Tuning an antibody against FeoA, side chain by side chain

The target is FeoA, a ferrous iron uptake system component from Cyclobacteriaceae: MTADQLKISHSAIIEDLIDSPLKVNLMELGFLPGKKITLQFKAPSNGPLAFLIENTLLALRKQEAALLQVKIIS

The starting binder is an antibody Fv, with heavy-chain and light-chain variable domains: VH: QITLKESGPTLVKPTQTLTLTCTFSGFSLSITEAFPSWIRQPPGKALEWLASIVANDGKLNNPSLKSRLTVTKDTSKNQVVLTMTNMDPVDTATYYCARLNFIYFPFPTIDIWGQGTLVTVSS VL: DIQMTQSPSSLSTSVGDRVTITCRASQDIRNRLAWYQQKPGKAPKLLIYAASSLQSGVASRFSGSGSGTDFTFTISSLQPEDVATYFCQQNKKLPLTFGQGTKLEIK

The site runs across FeoA's strands, taking in Q40, F41 and the stretch from T56 to L60, along with helix residues E28 and L29 and loop residues N55 and R61. Numbering is sequential along each chain and follows no antibody scheme. All structures here are computed, so read every effect on binding as a prediction, not a measurement. Each round is compared with the baseline, the best design so far.

Round 1 makes heavy-chain F35L in CDR-H1, where the phenylalanine rests against target L57. The variant ranks better and becomes the baseline. Leucine meets target F41 instead, and CDR-H3 picks up contacts with target P48, T56 and L58. A smaller hydrophobic side chain may let that loop settle closer.

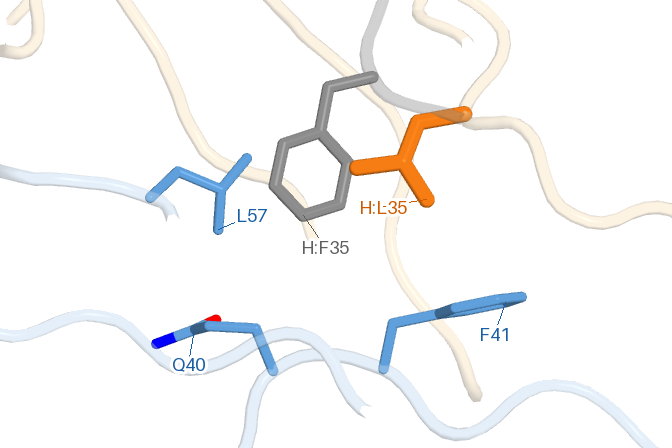
Heavy-chain F35L, with the old side chain gray, the new one orange, and target Q40, F41 and L57 blue. Throughout, dashed lines are the polar contacts of just the one model drawn; only those that persist from model to model count as bonds in the text.

Round 2 combines heavy-chain A55I and P106I with light-chain R30H. In the baseline, A55 touches target I8, P106 lies against target L29 and L58 while sharing a backbone hydrogen bond with A59, and R30 bonds to the backbone of target E28. The trio ranks far worse and is dropped. No reliable bound structure emerges, so contacts cannot explain the loss, and no single mutation can be blamed.

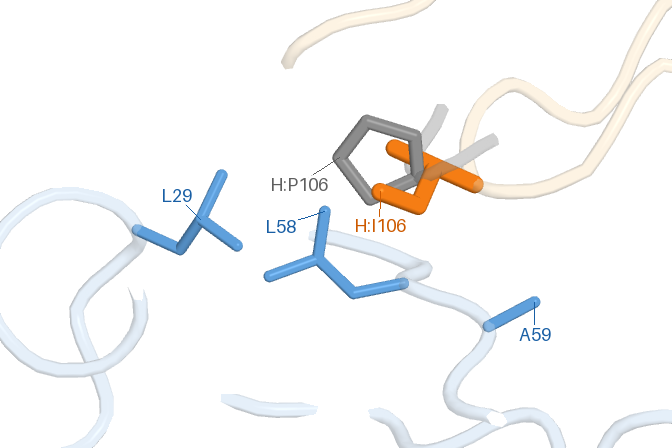
Heavy-chain P106I with target L29, L58 and A59.

Round 3 brings together heavy-chain S30D and A55G and light-chain N91D. Of the old residues, only A55 in CDR-H2 has a steady partner, target I8. This set ranks far better, and all three mutations carry forward. Neither aspartate makes lasting contact, and glycine just grazes target F41. Heavy-chain F102 trades target P48 for L57 and L58, while heavy-chain E33 and P106 lose target P48 and L29, respectively. The interface may be reseating, though this round cannot say which mutation is responsible.

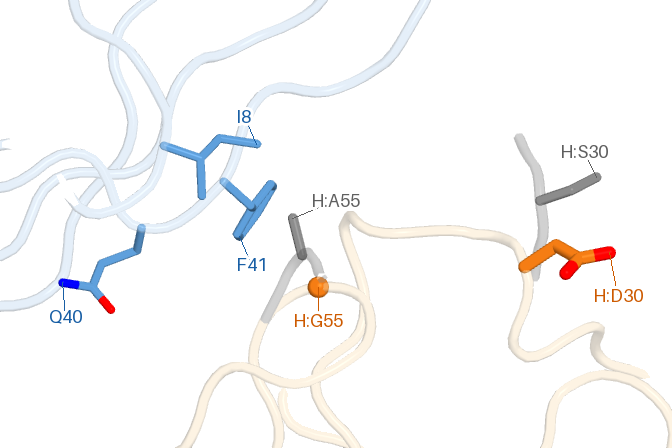
Heavy-chain A55G and S30D with target I8, Q40 and F41.

Round 4 tries heavy-chain L35D, replacing a leucine that now only brushes target F41 and L57. The change is predicted to be severely damaging. Aspartate holds no steady contact, and its charge is probably costly to strip of water beside these nonpolar residues.

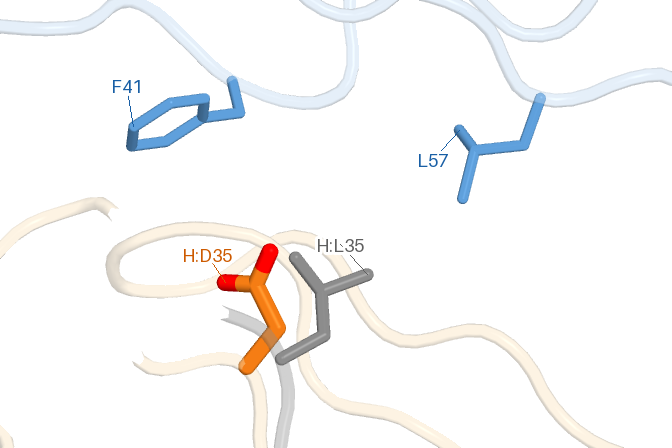
Heavy-chain L35D with target F41 and L57.

In round 5, heavy-chain L60F enlarges a CDR-H2 residue that leans on target L57. It ranks worse. Phenylalanine keeps that contact and adds target Q40, so the contacts alone don't explain the drop.

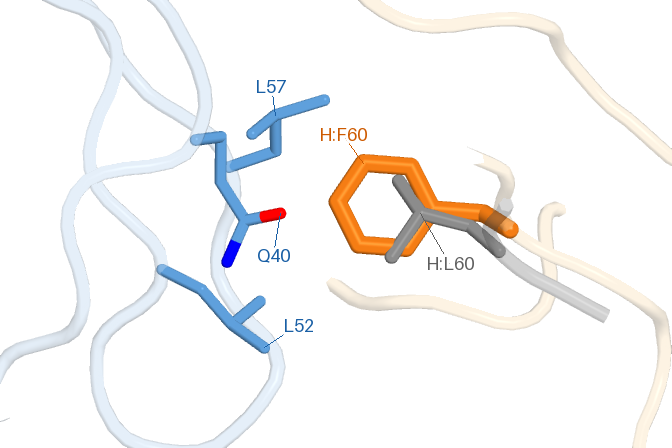
Heavy-chain L60F with target Q40, L52 and L57.

Round 6 makes heavy-chain V54Y, also in CDR-H2, where valine nestles against target Q40 and F41. The result ranks far worse. Tyrosine retains only F41, suggesting that its ring is too large for the space valine fills.

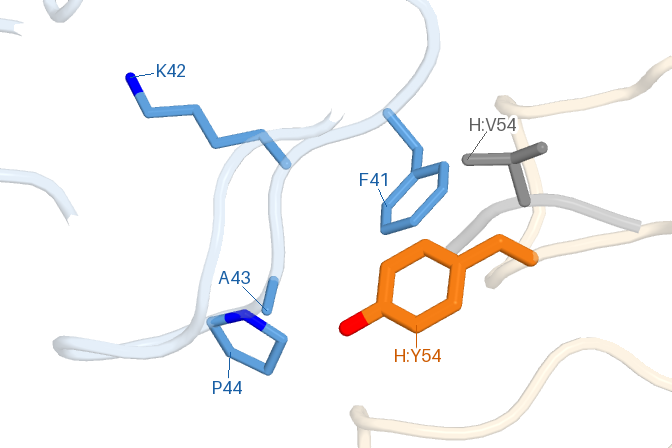
Heavy-chain V54Y with target F41, K42, A43 and P44, the old binder laid onto the new pose.

Round 7 tests heavy-chain P106F in CDR-H3, where the proline's backbone hydrogen-bonds to that of target A59. It is predicted to be highly damaging. The bond survives and phenylalanine reaches target L29 and L60, but neighboring heavy-chain F105 loses its hold on A59. Proline's rigid ring probably maintains a loop shape that matters more than the added packing.

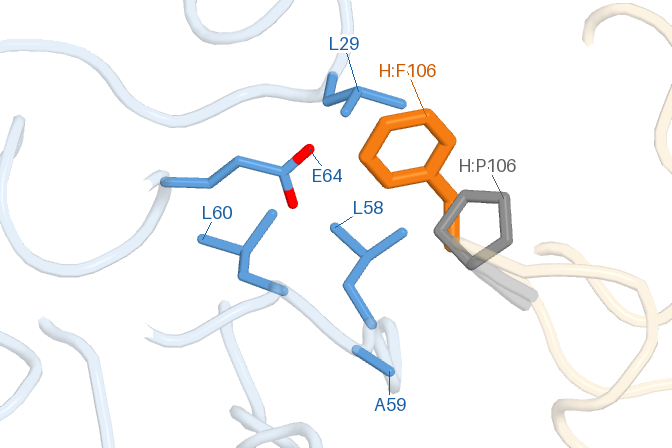
Heavy-chain P106F with target L29, L58, A59, L60 and E64.

Round 8, heavy-chain F105D, replaces a CDR-H3 ring that spans target P48, A59, L60 and R61. The design ranks worse. Aspartate finds no stable partner, even with positively charged R61 nearby, and light-chain contacts with target E28 and N55 also lapse. Lost nonpolar coverage is the likely cost.

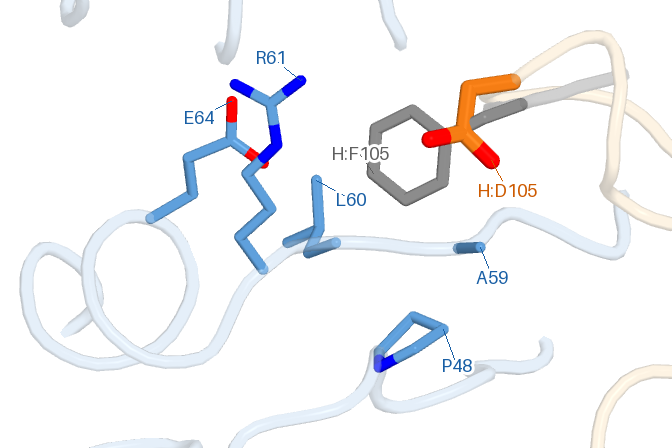
Heavy-chain F105D with target P48, A59, L60, R61 and E64.

Round 9 moves to CDR-L3 with light-chain K93I, where lysine lies against target N55. The mutation is predicted to be tolerated, with no real gain, so the baseline keeps lysine. Isoleucine makes the same contact, which apparently needs no positive charge.

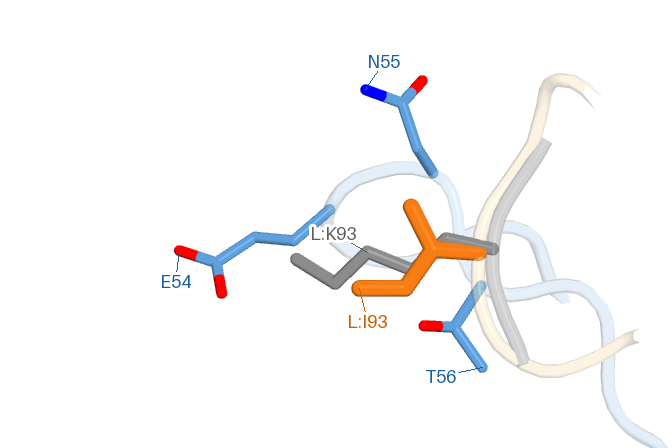
Light-chain K93I with target E54, N55 and T56.

Round 10 introduces heavy-chain P108R at a CDR-H3 proline that sits on target L57. It ranks far worse. The complex cannot be modeled with confidence, so any reason is tentative, but a long, charged side chain could both disturb the loop and suit the leucine poorly.

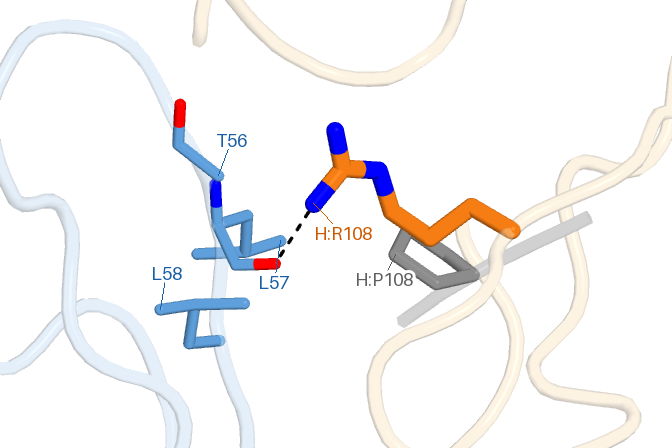
Heavy-chain P108R with target T56, L57 and L58.

In round 11, heavy-chain F102Y adds a hydroxyl to the CDR-H3 ring touching target F41, A50, L57, L58 and A59. The ranking is essentially unchanged, and phenylalanine stays. Tyrosine gives up L57 and L58, and light-chain K93 leaves target N55, but light-chain L94 now reaches target L57, perhaps compensating.

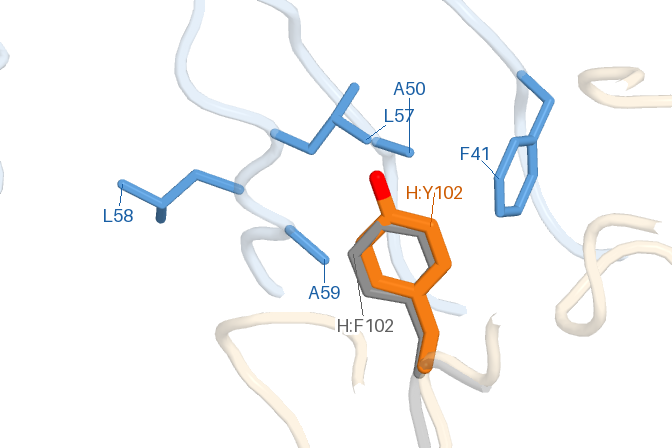
Heavy-chain F102Y with target F41, A50, L57, L58 and A59.

Round 12 makes heavy-chain F105I, again replacing the ring over target P48, A59, L60 and R61. This is predicted to be damaging. Isoleucine keeps only A59 and R61, amid mixed gains and losses elsewhere. Taken with the aspartate result, this suggests that the position needs a broad surface as well as a nonpolar one.

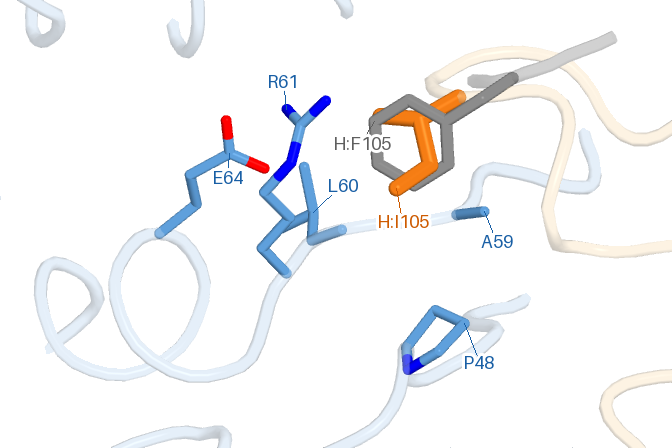
Heavy-chain F105I with target P48, A59, L60, R61 and E64.

Round 13 tries heavy-chain V54N, putting an amide where valine meets target Q40 and F41. The variant ranks far worse. Asparagine hydrogen-bonds to target S9 and Q40 but leaves F41, and among other shifts heavy-chain F107 loses target L29 and T56. The new bonds may not repay the loss of water and packing. With tyrosine also faring badly, the position seems to prefer something compact and hydrophobic.

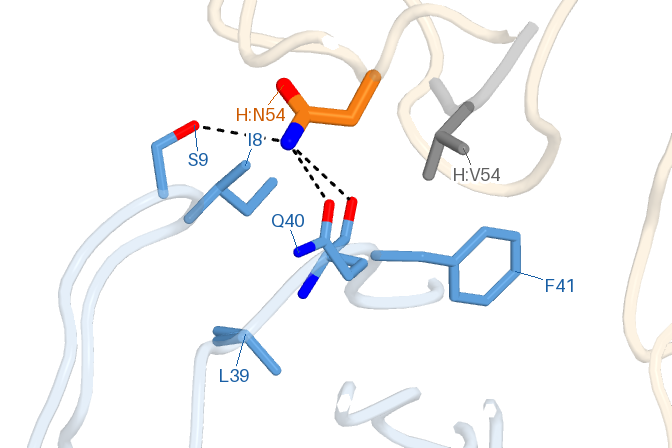
Heavy-chain V54N with target I8, S9, L39, Q40 and F41.

Round 14 is heavy-chain T32R in CDR-H1, where threonine skims target F41, A43 and P44. It ranks about level with the baseline and is not kept. Arginine hydrogen-bonds to the backbone of target K42, a gain possibly offset by the cost of pinning down a flexible side chain.

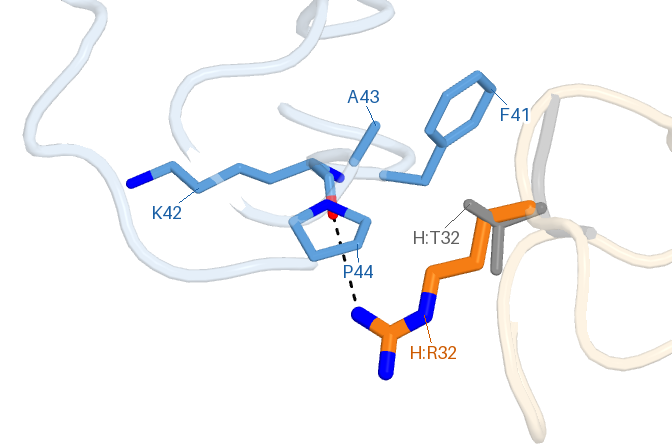
Heavy-chain T32R with target F41, K42, A43 and P44.

In round 15, heavy-chain F107W enlarges the CDR-H3 ring lying on target L29, T56 and L58. The mutation is predicted to be advantageous and joins the baseline. Tryptophan keeps the same partners, while heavy-chain P106 regains target L29 and L58. The wider ring probably fills the space between helix and strand more snugly.

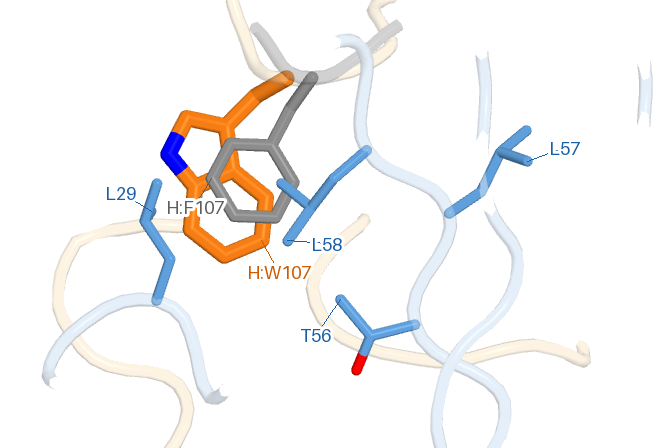
Heavy-chain F107W with target L29, T56, L57 and L58.

Round 16 makes heavy-chain G55A, restoring a methyl group where glycine lightly touches target F41. It ranks worse, so glycine remains. Alanine contacts target I8 and forms a backbone hydrogen bond with Q40, but heavy-chain F102 comes off target F41. Glycine's small size or backbone freedom may allow better seating, and it plausibly contributes to the gain in round 3.

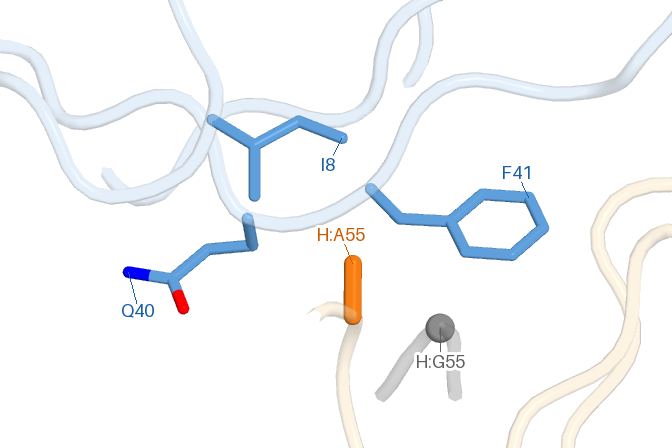
Heavy-chain G55A with target I8, Q40 and F41.

The best design comes from round 15 and carries heavy-chain S30D, F35L, A55G and F107W plus light-chain N91D. It ranks far better than the start, and its interface is modeled with confidence.

Its sequence is: VH: QITLKESGPTLVKPTQTLTLTCTFSGFSLDITEALPSWIRQPPGKALEWLASIVGNDGKLNNPSLKSRLTVTKDTSKNQVVLTMTNMDPVDTATYYCARLNFIYFPWPTIDIWGQGTLVTVSS VL: DIQMTQSPSSLSTSVGDRVTITCRASQDIRNRLAWYQQKPGKAPKLLIYAASSLQSGVASRFSGSGSGTDFTFTISSLQPEDVATYFCQQDKKLPLTFGQGTKLEIK

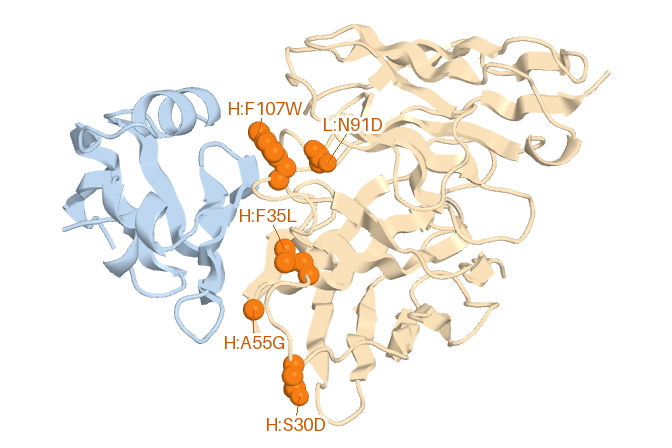
The final complex, with FeoA pale blue, the antibody pale orange, and side chains that differ from the start as orange spheres.

Against FeoA, the predictions favor a hydrophobic heavy-chain CDR-H3 spread over target L29, F41 and L57 through L60, with a backbone hydrogen bond to A59. Within that loop, they favor phenylalanine or tyrosine at 102, a broad phenylalanine ring at 105, tryptophan at 107, and prolines at 106 and 108. The supporting heavy-chain positions do best with modest side chains: leucine at 35 and 60, valine at 54 and glycine at 55. Light-chain residues add contacts with target E28, N55 and T56, and both light-chain 93 and heavy-chain 32 show some room for variation.

The same predictions argue against aspartate at heavy-chain 35 or 105, arginine at 108, asparagine at 54, and aromatic bulk at 35, 54, 60 or 106. They give little reason to chase an extra contact or hydrogen bond when it disturbs the nonpolar packing already in place.